User: The target is the flagellar protein FliT from Mangrovibacter.

Target sequence: MTNPQAIYHLATALRQAASAHNWAQVIQVDQQIATLLSDLQGATLSPAQSKAIDVLQTTHRRVNTWCHQQSEVLRGKMEQTRNNRERAAAYATFMDEKDLG

Starting minibinder: MYEELMELAREILEELEESSDGDDSDERLERAILEFIIILQAYLRMEGKENIWRRRNGLPPLPSQ

Backbone model:
């Protein structure tokens, strides 16, 4: 029997993991949310349960948006680093063709 | 789109391993790539479950957005 407090705890755990950049924990909490949804399949929700589920769903969507935004930040950093390495590789080829690699 | 980003991450990691010179920027790049991979995994799992969550759980439907 899922009480509303357990639902709120999942929302809090998800938000805290994302805020801490603990992405492995985000994955684990998301799986726990899937289990919760399975447990509620076919059940009639009390008003308190429905409210907690609204909060959980809102939190889930916001964390998902945050993950996407953070991946965009990292994508930019990786592209910039690759461009810098291309310039460095071009310089190294010009200066010295001997590569002990 | 996510497959493209994963391929980009793998390409950069391979380039780094191929021409590593022990630079601090190489270490920062490696950590950024590893974090990128796990963030994408989190995003993909959550994105897939959001649709399943709404369609399959038998809960009162939320207004469409």
């Amino acid at each position: 029997m899922t009480n509303p407090q357990a639902i709120y705890h999942l929302a809090t755990a998800l938000r805290q993991a994302a805020s801490a950049h603990n992405w492995a924990q985000v994955i684990q909490v998301d799986q726990q949310i899937a289990t919760l949804l399975s447990d509620l399949q076919g059940a009639t929700l009390s008003p308190a349960q429905s409210k907690a589920i609204d909060v959980l769903q809102t939190t889930h969507r916001r964390v998902n948006t945050w993950c996407h935004q953070q991946s965009e930040v990292l994508r930019g950093k990786m592209e910039q680093t690759r461009n810098n390495r291309e310039r460095a590789a071009a310089y190294a080829t010009f200066m010295d063709e001997k590569d002990l690699g | 789109m996510y497959e493209e980003l994963m391929e980009l991450a793998r390409e950069i990691l391979e380039e780094l391993e191929e021409s590593s010179d022990g630079d601090d920027s190489d270490e920062r790049l490696e950590r950024a790539i590893l974090e990128f991979i796990i963030i994408l995994q989190a995003y993909l799992r959550m994105e897939g479950k959001e649709n399943i969550w709404r369609r399959r759980n038998g809960l009162p439907p939320l207004p469409s957005q």

Every structure and outcome here is a prediction, and none comes from measurement.

What does R45T+W53E do to the starting binder?

Expert: It is predicted to diminish binding. Both positions lie in binder helix 2, where R45 rests against target I27 and W53 covers target I33, L37 and Q57. The mutant cannot be placed reliably, but putting a charge where an aromatic ring covers hydrophobic residues is a plausible cost. The start remains the running best.

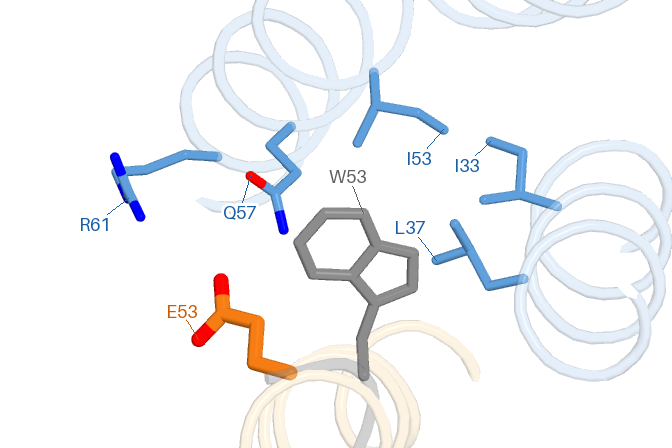
W53E near target I33, L37 and Q57, with the old side chain gray, the new one orange and target residues blue. The close-ups each come from a single predicted structure, whose polar contacts are dashed; only those that persist from model to model count as bonds in the text.

User: What about A42M+W53S?

Expert: This design scores far below the running best and has no dependable pose. Serine probably leaves the patch under binder W53 uncovered, while methionine may be too large where binder A42 meets target I27.

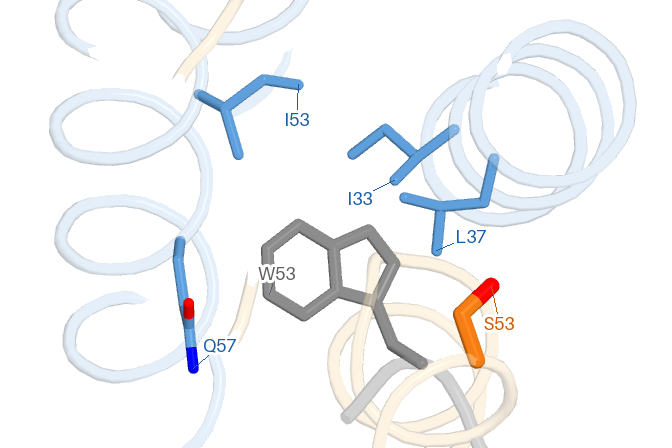
W53S laid onto the earlier design's pose, beside target I33, L37 and Q57.

User: And L5E+M46V+K49V?

Expert: It is predicted to bind more weakly. Binder L5, in helix 1, touches target R75. Binder M46 reaches among target L14, D30, H60, V63 and N64, and binder K49 forms a salt bridge with target D30. The new geometry is uncertain, but valine has neither methionine's reach nor lysine's charge.

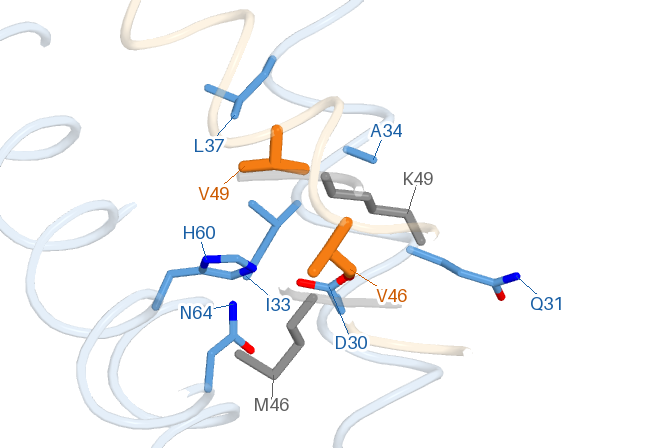
M46V+K49V with target D30, A34, H60 and N64.

User: How does Y43Q+E47Q+W53E fare?

Expert: It is predicted to destabilize the complex. It replaces binder Y43, which lies against target N64 and H68, binder E47, which hydrogen-bonds to that same N64, and again the tryptophan. Lost aromatic packing is a reasonable guess, though no trustworthy pose confirms it.

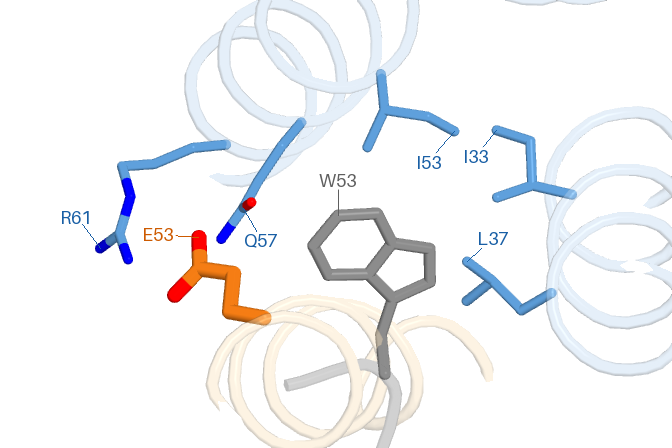
W53E overlaid on the earlier design's pose, near target I33, L37 and Q57.

User: What happens with E15I+L40Y+R54F?

Expert: It scores about level with the running best and is not kept. Binder R54 has no steady partner, whereas F54 meets target I33, L37, L56, Q57 and H60. Binder I15 and Y40 firm up glancing contacts with target R85 and S71, respectively. Losses elsewhere, including binder E47's hydrogen bond to target N64, may offset the added packing.

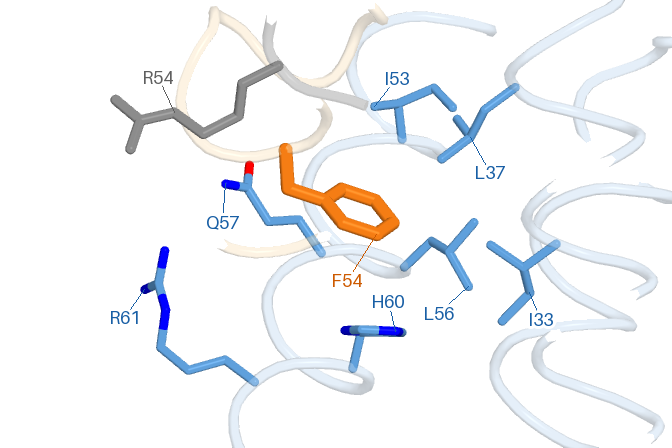
R54F among target I33, L37, L56, Q57 and H60.

User: What about E3R+I39V+R45T+W53E?

Expert: It scores below the running best, with its placement unresolved. Binder E3 has no lasting target contact, while binder I39 sits against target W23, C67, Q70 and S71. R45T+W53E is already unfavorable, so this says little about the other two mutations.

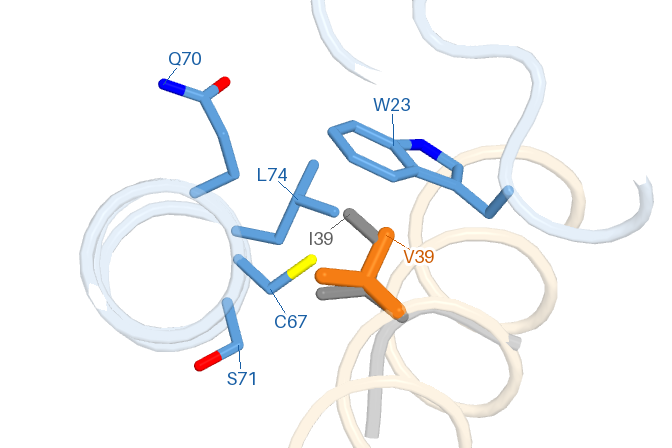
I39V beside target W23, C67, Q70 and S71.

User: And I39L+L40T+A42F?

Expert: This design is predicted to bind far more weakly, and no reliable pose emerges. Leucine changes the shape facing target W23, and threonine replaces a residue that only grazes target S71. As with A42M, a bulky replacement may crowd the area around target I27, though its effect is not isolated.

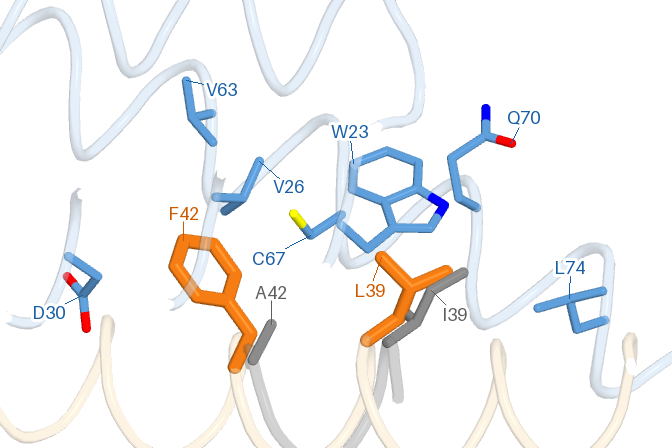
A42F+I39L with target W23, V26, D30 and C67.

User: What does D26E+F36L do?

Expert: Predicted binding is essentially unchanged, and the start stays the running best. Binder E26 only brushes target R85, where D26 forms a salt bridge. Binder L36 loses target R75 but keeps S71, L74 and M78, suggesting that a smaller hydrophobic residue can do much of phenylalanine's work here.

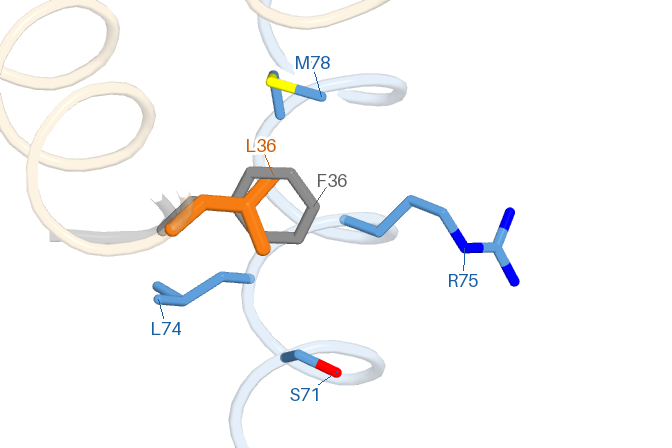
F36L against target S71, L74, R75 and M78.

User: How about L29H+F36Q+A42L+P60A?

Expert: It is predicted to diminish binding. Binder L29, against target T81, and binder F36 both become more polar, position 42 grows, and P60A alters a loop with no steady target contact. The new contacts are unclear, so either lost hydrophobic packing or crowding could be responsible.

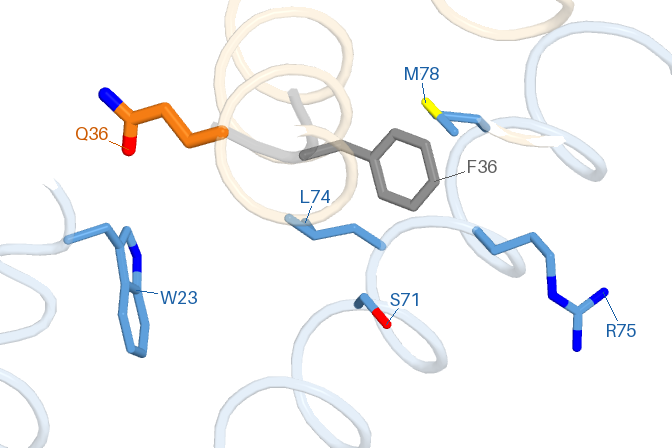
F36Q laid onto the earlier design's pose, near target L74, R75 and M78.

User: And F36R+Y43D+E50V?

Expert: The design scores below the running best and cannot be positioned with confidence. Binder E50 has no steady contact to lose. The likelier cost is exchanging two aromatic rings for charges, one by target L74 and M78, the other by target N64 and H68.

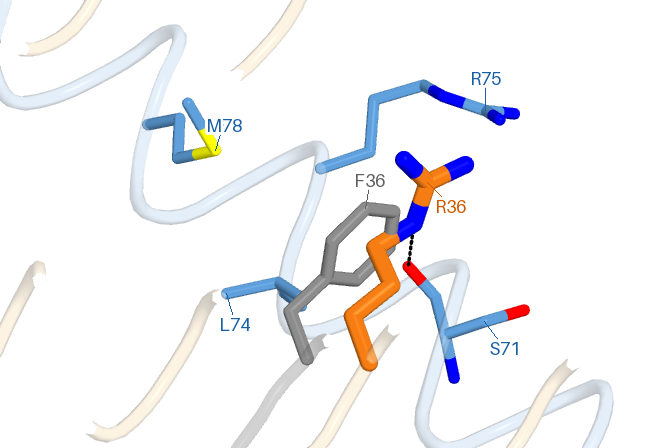
F36R with target S71, L74, R75 and M78.

User: What comes of L5E+D26T+I33Y?

Expert: It is predicted to boost binding greatly and becomes the running best. Binder E5 turns simple packing against target R75 into a salt bridge, despite the nearby negative charge of target E72. Binder T26 hydrogen-bonds to target R85 in place of a salt bridge, and binder Y33 touches target M78 less than isoleucine does. Elsewhere, binder E15 pairs with target R82. Better charge matching along this arginine-rich helix may contribute, but no single mutation can take the credit.

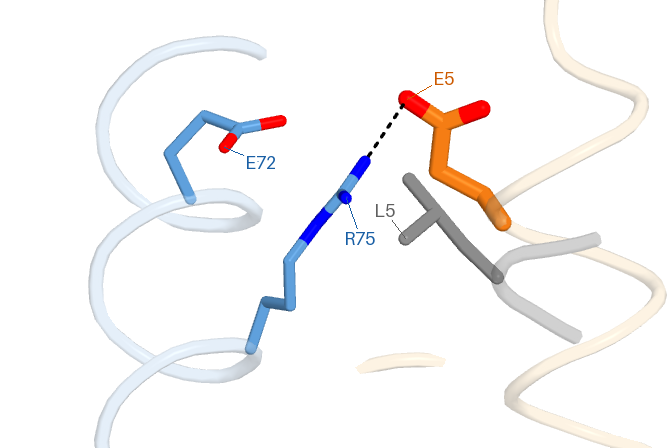
L5E beside target E72 and R75.

User: On that background, what does L8Y+S19A+A42E+R56A do?

Expert: It is predicted to destabilize the complex severely, leaving no credible pose. Alanine cannot supply binder S19's hydrogen bond to target R85, or binder R56's salt bridge to target D54 and hydrogen bond to the target S50 backbone. L8Y adds bulk by target R75, and A42E brings both size and charge to target I27.

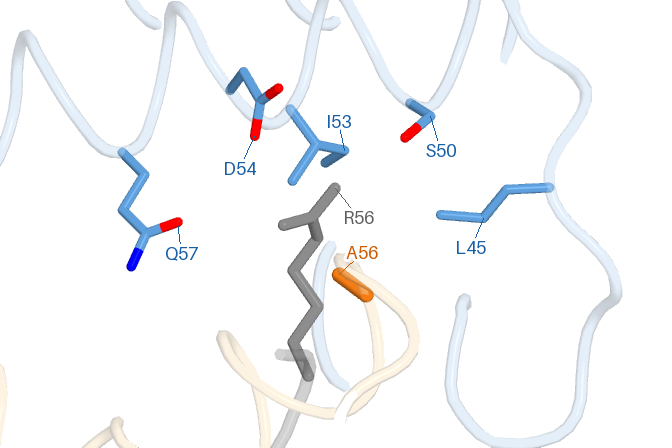
R56A near target S50, I53 and D54.

User: And E5Q+I38V+A42E+K49M?

Expert: It scores far below the running best, with uncertain geometry. E5Q and K49M remove the charges that pair with target R75 and D30, and I38V shortens a side chain against target W23 and A24. Every design that enlarges binder A42 loses ground, which suggests limited room, although other mutations always accompany it.

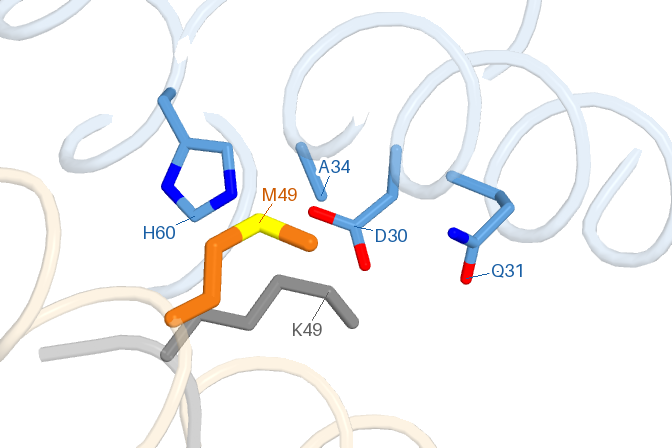
K49M overlaid on the earlier design's pose, with target D30, A34 and H60.

User: What about I39V+N57E?

Expert: The modelled interface improves, and both mutations join the running best. Binder V39 retains isoleucine's contacts with target W23, C67, Q70 and S71. Binder E57 keeps the hydrogen bond to target Q57 and adds a salt bridge to target R61, while binder W53 gains R61 and loses target I33 and L56. The new charge pair is a plausible reason, though the mutations are not separated.

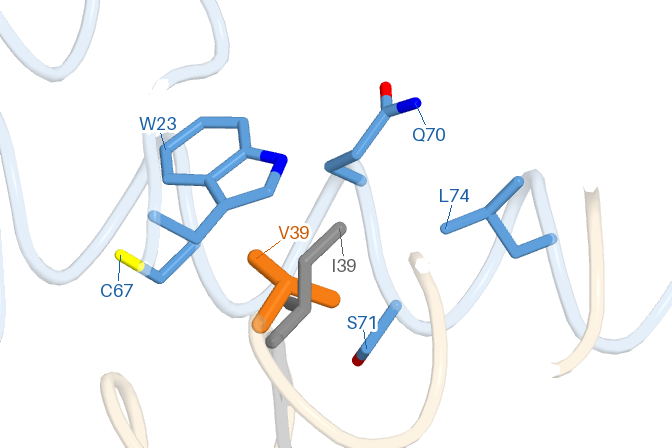
I39V against target W23, C67, Q70 and S71.

User: How does A32L+Y43I+R45T+K49R compare?

Expert: It is predicted to bind more tightly, and all four are carried forward. Binder L32 settles against target K77 and M78, where alanine hardly reaches the surface. Binder I43 keeps target C67 and H68 but gives up N64, and binder T45 meets target D30 instead of I27. Binder R49 preserves the salt bridge to target D30 and extends to L37. Binder Y2 also gains a hydrogen bond to target H68. Fuller packing may explain the gain, and R45T, present in earlier weaker designs, is evidently tolerable in this combination.

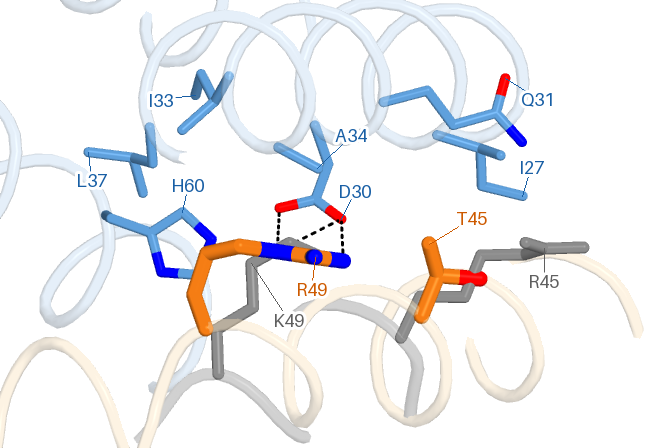
K49R+R45T with target I27, D30, A34 and L37.

User: What does F36L+T45I+I52Y do?

Expert: The modelled interface deteriorates. Binder L36 again loses target R75, binder I45 trades target D30 for I27, and binder Y52 simply keeps target L37. Hydrogen bonds from binder T26 and Y33 to target R85 and R82 also disappear. Since F36L appears earlier in a neutral design, it cannot be assumed to cause this decline.

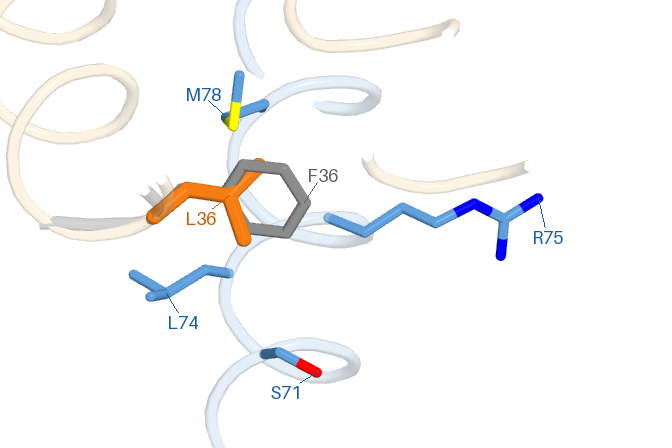
F36L beside target S71, L74, R75 and M78.

User: And S19Q+I52N+R54W+E57Y?

Expert: It scores below the running best. Binder Y57 lies against target L37 and S38, giving up glutamate's links to target Q57 and R61, and binder N52 loses isoleucine's contact with target L37. Those losses probably matter, and little replaces them at the other sites: binder W54 finds no steady partner, and binder Q19 only skims target R85, as serine does.

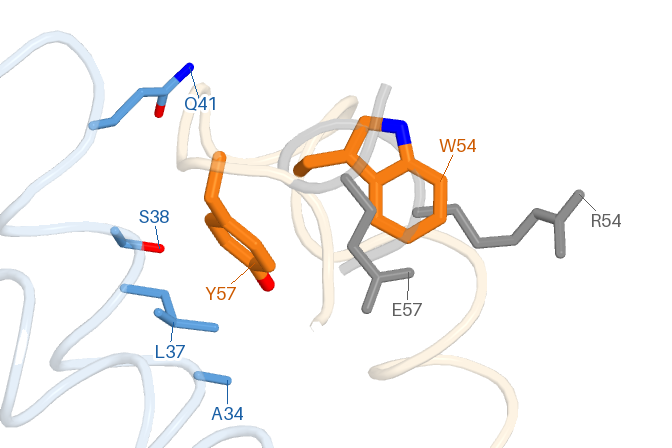
E57Y+R54W near target L37 and S38, with the old binder laid onto the new pose.

User: What about M46V+W53E?

Expert: It is predicted to diminish binding sharply. Binder V46 still meets target D30, H60 and N64, but no longer reaches V26 or V63. Binder E53 barely grazes target Q57, whereas tryptophan spans target L37, L56, Q57, H60 and R61 and hydrogen-bonds to H60. The design seems to weaken two anchors at once, though their shares are unknown.

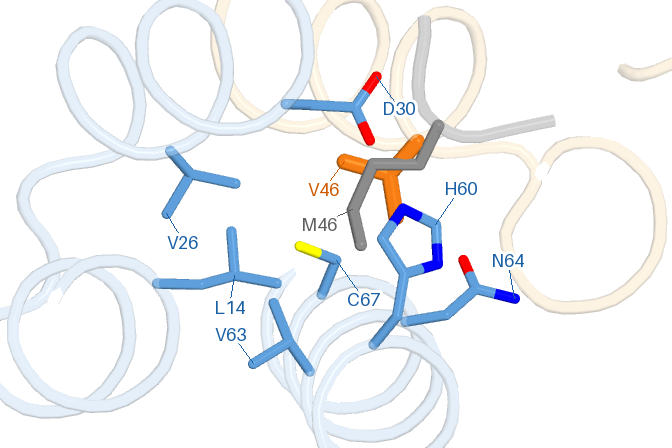
M46V among target V26, D30, H60, V63 and N64.

User: Which design is best overall?

Expert: The one carrying L5E+D26T+A32L+I33Y+I39V+Y43I+R45T+K49R+N57E. It scores far above the start, and its interface is predicted with confidence.

Final sequence: MYEEEMELAREILEELEESSDGDDSTERLERLYLEFIIVLQAILTMEGRENIWRRREGLPPLPSQ

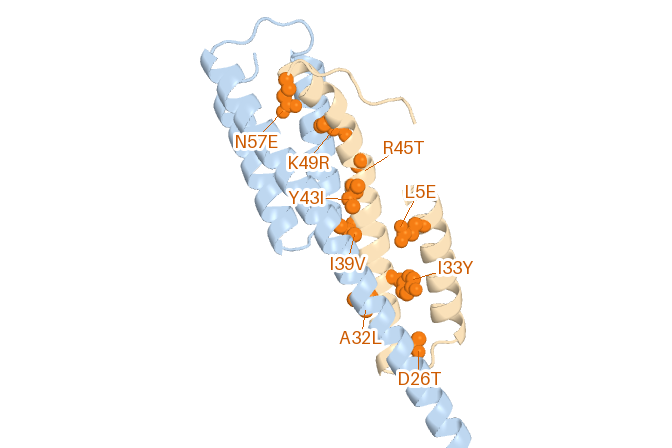
The whole final complex, with the target pale blue, the binder pale orange and side chains that differ from the start as orange spheres.

User: What does this target want from a binder?

Expert: The predictions favor a long hydrophobic face on binder helix 2, though mutations always come in groups, so individual preferences are inferred. Binder L29, L32 and F36 gather around target M78, and binder V39 and I43 supply branched side chains by target C67. Binder position 42 appears best kept small against target V26 and I27. Position 46 suits a long, flexible methionine reaching target V63, and position 53 a broad tryptophan across target L37 and H60.

Around that face, the predictions favor complementary polar residues: acidic binder E5 for target R75, acidic binder E50 and E57 for target R61, and basic binder R49 and R56 for target D30 and D54, respectively. Binder E35 adds hydrogen bonds to target H21 and W23.

They argue against enlarging binder A42, shortening M46, making F36 polar, replacing W53 with a small or charged residue, or stripping the charges at 49, 56 and 57. Extra aromatic bulk at binder positions 52 and 54 brings no predicted gain in the combinations seen here.